# A nanobody against a VapC family ribonuclease

The target, a VapC toxin family PIN domain ribonuclease from Balneolaceae: MKILIDSDVCIDFLTGRAPHFMYSQKLFWKAENNQLDAVVSPESFSNIFYVLRKFYTSEHIITKLNGMRSLVEVANLNGSVIDQALNAGWSDFEDAIQHFYAIDSSCEAIITRNLRDYKKAKLQVFTPFELIEQL

The starting nanobody: QVQLVESGGGLVQAGGSLRLSCAASGFTSFIIAMRWYRQAPGKEREWVAAISEVFNEIYYADSVKGRFTISRDNAKNTVYLQMNSLKPEDTAVYYCNVKARPIGGNAYDYWGQGTQVTVSA

Predicted starting complex, target first:
């Protein structure tokens, strides 16, 4: 199963913040053990760095991002993803971009903390908890 | 290019010990996990032990917990499996596995050719 993991789930994993990290950690563990194919967008790396610098040094954030990078495939940025997002009419443009990254990467689902962010998605959308319970 | 070479297999009496080695060469700077698997005749390959670099943890299959110890020597780029209190059901070909990511690429699982372990009653 190939999935796109959005930034909030990645942040939960990297910060270890309860209660969310329990299922995000299981998700990334499954990716390490070839039970899932995980995809993360290139923009998520930048967004995660920006968020985490409130809590960690830049060196520590780079170490965390290297760990995550080792568990995931990075989605390809291309003009088609951007054009589809610009023309999709979503109220949150960043979520639209994530959606079209998932499509362009042939993902079967998007994994997010908040299903409401992806109500217009043309893919299945799960929380980490929901996906882990189905596996 | 990555290569894995297992050694240390052989014939041993039940209750005895063996130490397997897996020499790794050609690795990039991003080793994710190092593992041992085994395959008995007529059975599917099964996981035995792992070191996760990302989670900084060591894991064992229930069937070997307390008897087997996985370790590594980063200076020699070598992973070991110390097998104590061996049983006839431990008889198998033992495979080294390394999950690693080349710079600019995706993660890939690398496999050794295997080393035979035979435990006599």
């Amino acid at each position: 199963m190939k999935i796109l993991i959005d930034s909030d789930v990645c942040i939960d994993f990297l910060t270890g913040r309860a209660p969310h990290f329990m299922y995000s950690q299981k998700l990334f563990w499954k990716a390490e053990n070839n039970q899932l194919d995980a995809v993360v967008s290139p923009e998520s790396f930048s967004n995660i760095f920006y968020v985490l610098r409130k809590f960690y040094t830049s060196e520590h954030i780079i170490t965390k991002l290297n760990g995550m990078r080792s568990l995931v495939e990075v989605a390809n940025l291309n003009g088609s993803v951007i054009d589809q997002a610009l023309n999709a009419g979503w109220s949150d443009f960043e979520d639209a971009i994530q959606h079209f990254y998932a499509i362009d990467s042939s993902c079967e689902a998007i994994i997010t903390r908040n299903l409401r962010d992806y109500k217009k998605a043309k893919l299945q959308v799960f929380t980490p908890f929901e996906l882990i319970e189905q596996l | 290019q990555v290569q894995l070479v297992e050694s240390g297999g052989g014939l041993v009496q039940a209750g005895g010990s063996l130490r397997l080695s897996c020499a790794a060469s050609g690795f990039t700077s991003f080793i994710i996990a190092m593992r041992w698997y085994r395959q008995a005749p007529g059975k599917e390959r099964e996981w035995v032990a792992a070191i996760s670099e990302v989670f900084n943890e060591i894991y064992y299959a229930d069937s070997v917990k307390g008897r087997f110890t996985i370790s590594r020597d980063n200076a020699k780029n070598t992973v070991y499996l110390q097998m104590n209190s061996l049983k006839p059901e431990d008889t198998a070909v033992y495979y080294c596995n390394v999950k690693a990511r080349p710079i600019g690429g995706n993660a890939y699982d690398y496999w050794g050719q295997g080393t035979q372990v035979t435990v006599s009653a």

The site is mostly helical. Target Phe13, Phe28, Trp29 and Leu71 offer hydrophobic surface, beside polar Gln25, Glu32, Asn33 and Asn34. The stretch from Asn66 to Glu73 also includes Gly67, Arg69 and Ser70. Nanobody residues are numbered sequentially, without an antibody scheme.

All structures and binding outcomes here are predictions from modeled interfaces, not measurements.

## CDR3 and the polar contacts

The first mutant, A107K, ranks lower than the starting design. Ala107 in CDR3 only grazes target Ser70, and with lysine the complex cannot be modeled confidently. A long, charged side chain may be hard to accommodate here.

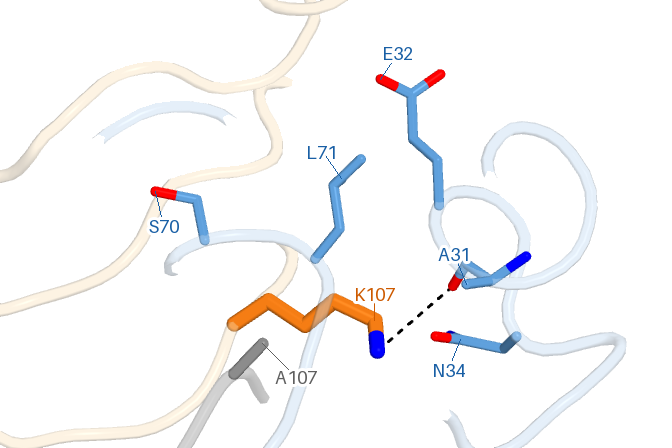
A107K near target Glu32, Asn34 and Ser70, with the old side chain gray, the new one orange and target residues blue. The close-ups each come from a single predicted structure, whose polar contacts are dashed; a bond that most other predictions lack is treated as absent in the text.

R35Y is predicted to bind far more weakly than the start. Arg35 in CDR1 hydrogen-bonds to the backbone of target Glu32, and the mutant has no reliable pose. A rigid tyrosine probably cannot reproduce the reach and geometry of arginine's donor group.

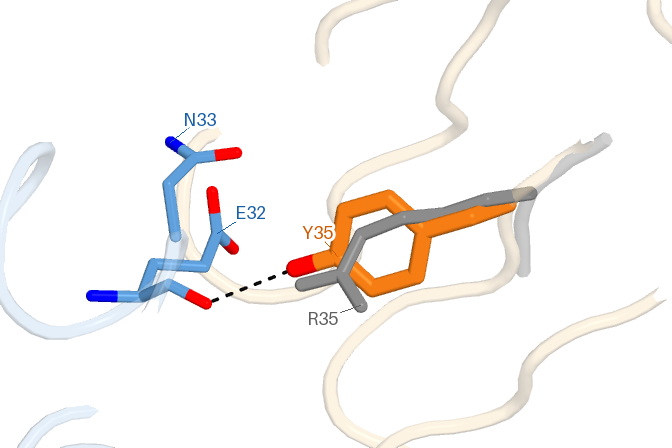
R35Y beside target Glu32 and Asn33.

With N106Y, the design ranks far worse. Asn106 in CDR3 rests against target Glu73, whereas the tyrosine mutant cannot be placed with confidence. This charged edge may suit a small polar group better than a bulky ring.

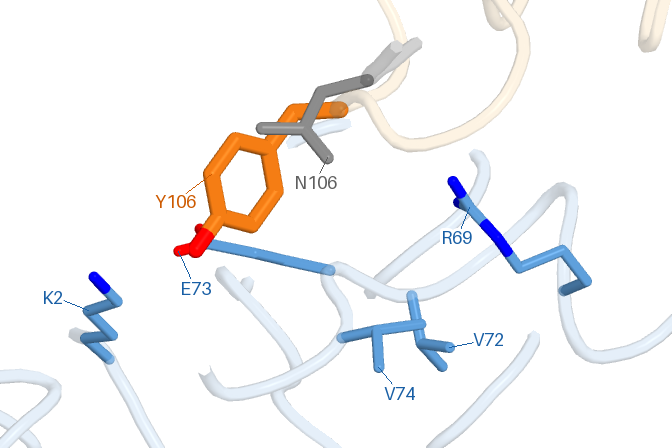
N106Y, laid onto the earlier design's pose, with target Arg69, Val72 and Glu73.

R101L is predicted to weaken binding greatly. Arg101 in CDR3 lies against target Arg69, so removing its like charge looks attractive, yet leucine leaves no dependable pose. Arginine's length and polar tip may be worth more than the repulsion costs.

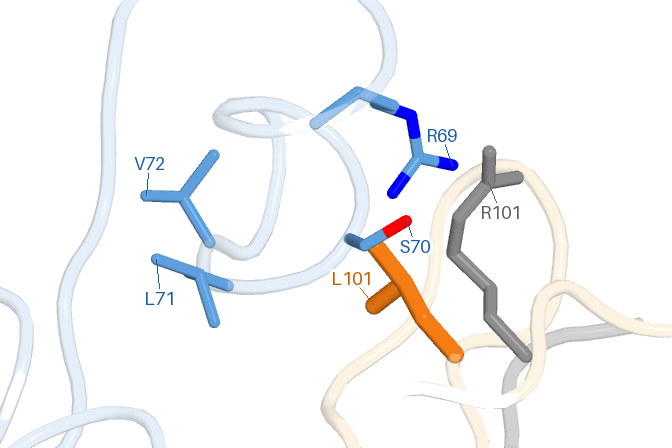
R101L, laid onto the earlier design's pose, with target Arg69, Ser70 and Leu71.

## The surface around Trp29 and Glu32

Together, F30L, F55Y and K99G rank far lower than the start. Originally, Phe30 in CDR1 brushes target Ser70, and Phe55 in CDR2 sits against Phe13, Gln25, Phe28, Trp29 and Glu32. Lys99 in CDR3 lies along target Glu32 and hydrogen-bonds to Asn34. The mutant's pose is uncertain. Losing the lysine or putting a hydroxyl among the aromatics could each be costly, but the effects cannot be separated.

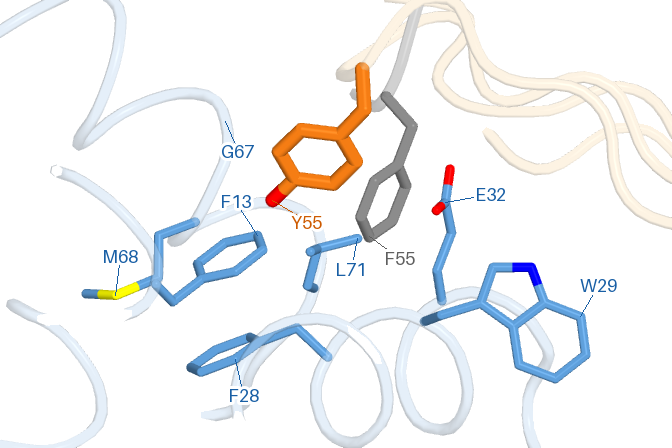
F55Y among target Phe13, Phe28, Trp29 and Leu71.

A50I is predicted to bind more tightly and becomes the best design so far. Ala50 in CDR2 has no consistent target contact, while isoleucine just reaches Trp29 and Asn33. Nearby, binder Arg35 gains a hydrogen bond to target Asn33 and binder Tyr59 settles against Trp29, although Asn106 loses its packing on Glu73. The larger side chain may help mainly by supporting its neighbors.

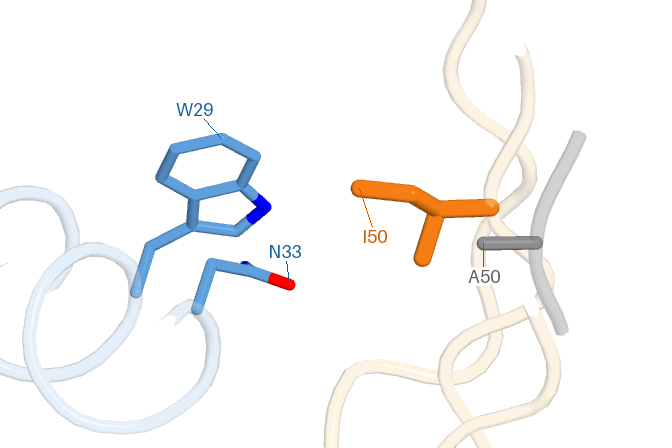
A50I beside target Trp29 and Asn33.

Made on that design, I32E ranks far worse. Binder Ile32 in CDR1 packs against target Glu32 and Ser70, and the glutamate mutant yields no trustworthy pose. Replacing a hydrocarbon with an acid next to the target's own acid probably brings repulsion and a desolvation cost.

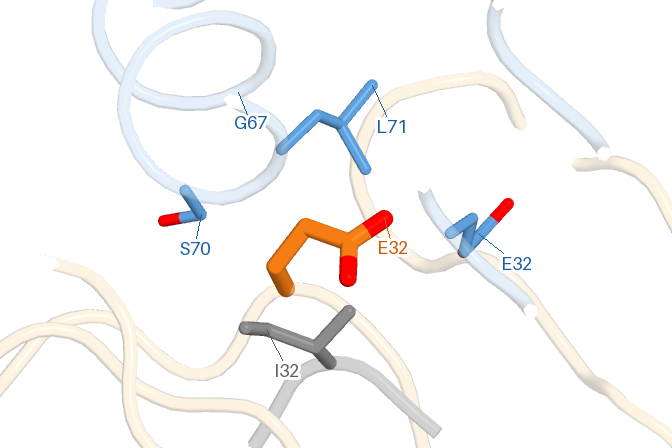
Binder I32E with target Glu32, Ser70 and Leu71.

The combination F55M, E57K and Y108I ranks higher, and all three changes carry forward. Met55 keeps phenylalanine's packing on target Phe13, Phe28 and Trp29 but gives up Gln25 and Glu32. Flexible methionine may fit the aromatic patch while sparing its polar rim. Positions 57 in CDR2 and 108 in CDR3 make no lasting target contact before or after, though they could act indirectly, so Met55 cannot take sole credit.

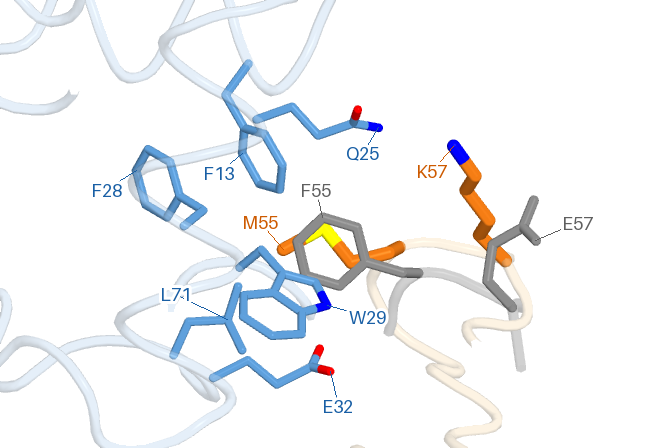
F55M and E57K with target Phe13, Gln25, Phe28, Trp29 and Glu32.

## Contacts across CDR2 and CDR3

Adding Y59D, R101T and D109P is predicted to weaken binding sharply. In the best design so far, Tyr59 in CDR2 leans on target Trp29, Arg101 packs on Arg69 and Ser70 and hydrogen-bonds to the latter, and Asp109 in CDR3 hydrogen-bonds to Asn34. No convincing pose survives their replacement. Any of these losses could contribute, as could proline's constraint on the loop.

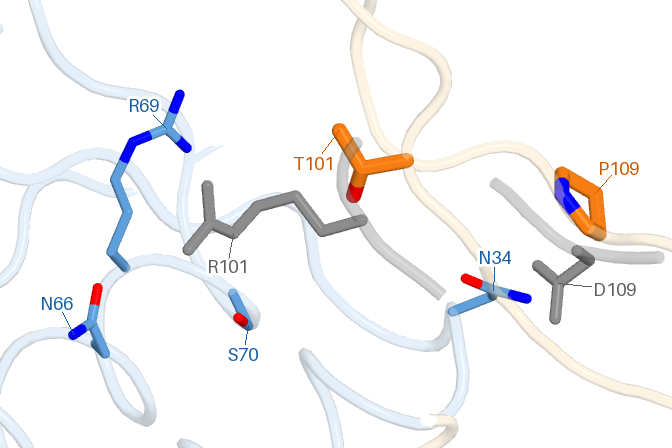
R101T and D109P, laid onto the earlier design's pose, with target Asn34, Arg69 and Ser70.

The reversion I50A ranks far lower than the best design so far. Ile50 lightly touches target Trp29, Glu32 and Asn33, and alanine makes no regular contact. Such light contacts hardly explain so large a drop, which again suggests a supporting role for isoleucine.

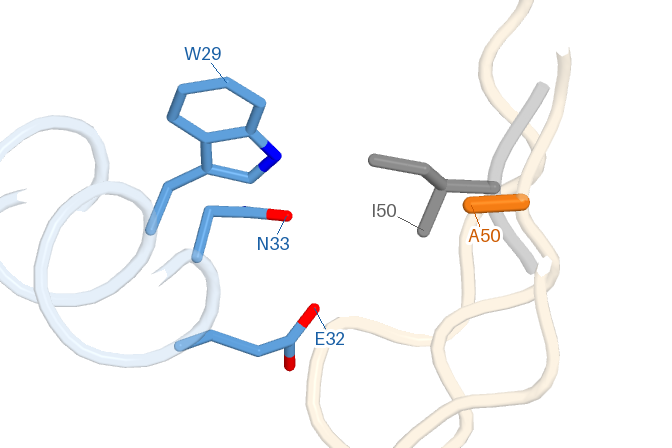
I50A with target Trp29, Glu32 and Asn33.

A mutant carrying M55F, K57E and N106D is predicted to bind much more weakly. Beforehand, Met55 sits on the target's aromatic patch, Lys57 has no stable contact, and Asn106 skims Arg69, Val72 and Glu73. Afterward, the pose is unreliable. The first two changes restore starting residues, and the third may put an acid near target Glu73, but none is isolated as the cause.

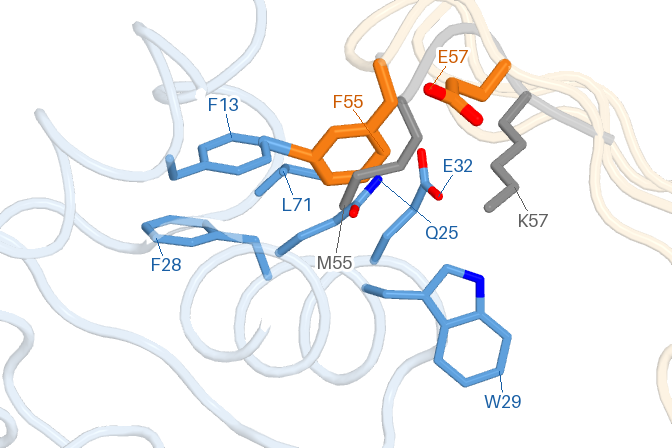
M55F and K57E with target Phe13, Phe28, Trp29 and Glu32.

## The center of the site and the Asn66–Ser70 flank

I32V is predicted to strengthen binding and joins the best design so far. Binder Val32 keeps isoleucine's packing on target Glu32 but loses that on Ser70, while binder Arg101 gains a hydrogen bond to Asn66. A smaller side chain that is still nonpolar may let the neighboring loop settle more favorably.

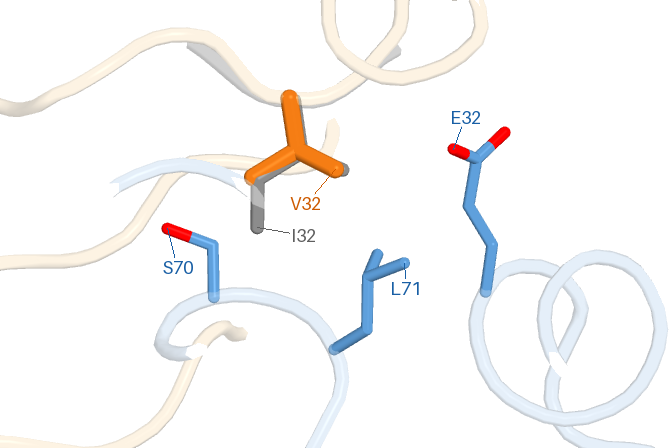
Binder I32V with target Glu32, Ser70 and Leu71.

Against this design, I50P ranks far worse. Proline still grazes target Trp29 and Asn33, but isoleucine's light contact with Glu32 disappears, as does the hydrogen bond from binder Arg35 to Asn33. That bond arrived with Ile50, so proline may provide too little support or distort the strand.

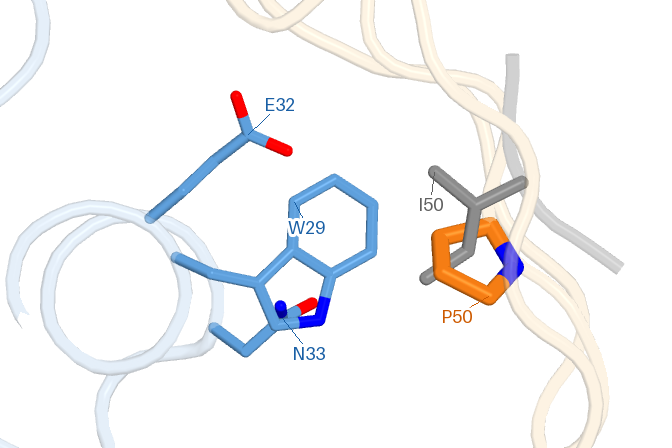
I50P with target Trp29, Glu32 and Asn33.

F30I, S52G and V54T together rank much lower. By now Phe30 packs on target Gly67 and Ser70. In CDR2, Ser52 hydrogen-bonds to target Glu32, and Val54 covers Gly67 and Leu71. The mutant has no well-defined pose. It removes a ring, deletes a hydrogen-bonding hydroxyl and makes a hydrophobic contact more polar, and any of these could matter.

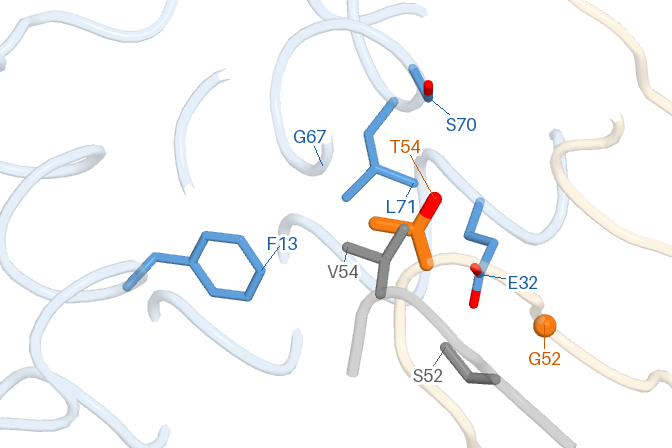
V54T and S52G with target Glu32, Gly67 and Leu71.

With F30R, I50A and R101Q, the nanobody is predicted to bind more weakly. Arg30 trades phenylalanine's contacts for packing on target Asn66 and a hydrogen bond to its backbone. Gln101 still touches Ser70 and avoids the like charge at Arg69, but loses arginine's hydrogen bonds to Asn66 and Ser70. Ala50 now packs on Trp29, while binder Ala33 and Trp47 meet target Glu32 and Asn33, respectively. This rearrangement may explain why the drop is milder than with I50A alone, although the backgrounds also differ.

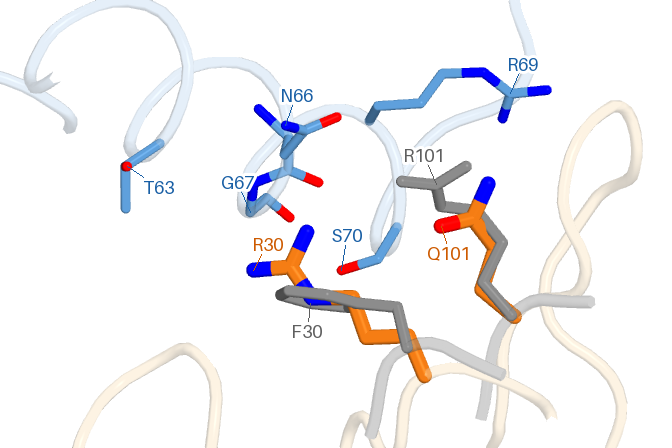
R101Q and F30R with target Asn66, Gly67, Arg69 and Ser70.

R101W ranks far lower than the best design so far. Arg101 packs on target Arg69 and Ser70 and hydrogen-bonds to Asn66 and Ser70, while tryptophan gives no credible pose. As with leucine, hydrophobic bulk seems a poor substitute for a long, flexible, polar side chain.

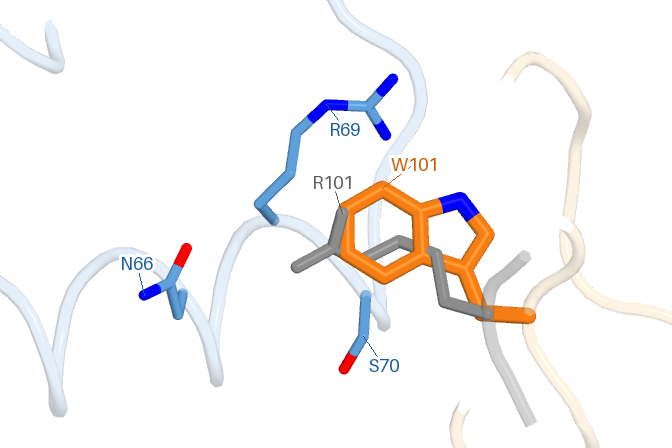
R101W with target Asn66, Arg69 and Ser70.

## The resulting interface

The best design overall carries I32V, A50I, F55M, E57K and Y108I. It ranks far better than the start, and its predicted interface is confident.

Its sequence: QVQLVESGGGLVQAGGSLRLSCAASGFTSFIVAMRWYRQAPGKEREWVAIISEVMNKIYYADSVKGRFTISRDNAKNTVYLQMNSLKPEDTAVYYCNVKARPIGGNAIDYWGQGTQVTVSA

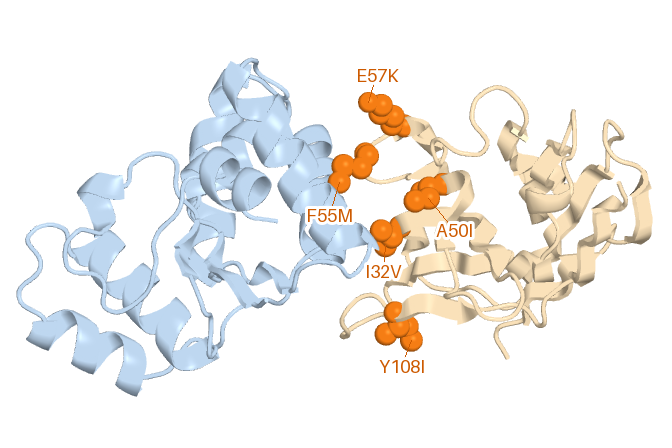
The final complex, with the target pale blue, the binder pale orange and side chains that differ from the start as orange spheres.

The predictions favor hydrophobic cover for the target's Phe13, Phe28 and Trp29, supplied by binder Met55, with Tyr59 and framework Trp47 also against Trp29. Ile50 is preferred to alanine or proline despite its light contact. Binder Phe30 and Val54 cover target Gly67, Ser70 and Leu71, and binder position 32 does best with a small nonpolar residue against target Glu32.

Around this packing, the models favor side chains that form hydrogen bonds. Binder Arg35 reaches the Glu32 backbone and Asn33, Ser52 meets Glu32, Lys99 and Asp109 meet Asn34, Arg101 reaches Asn66 and Ser70, and Asn106 meets Arg69. The case for keeping Arg35, Arg101 and Asn106 comes from single changes, while evidence for the others rests on combined changes and modeled contacts.

The predictions argue against an acid at binder position 32, tyrosine at 35 or 106, lysine at 107, and hydrophobic replacements for Arg101, even though it sits beside a like charge.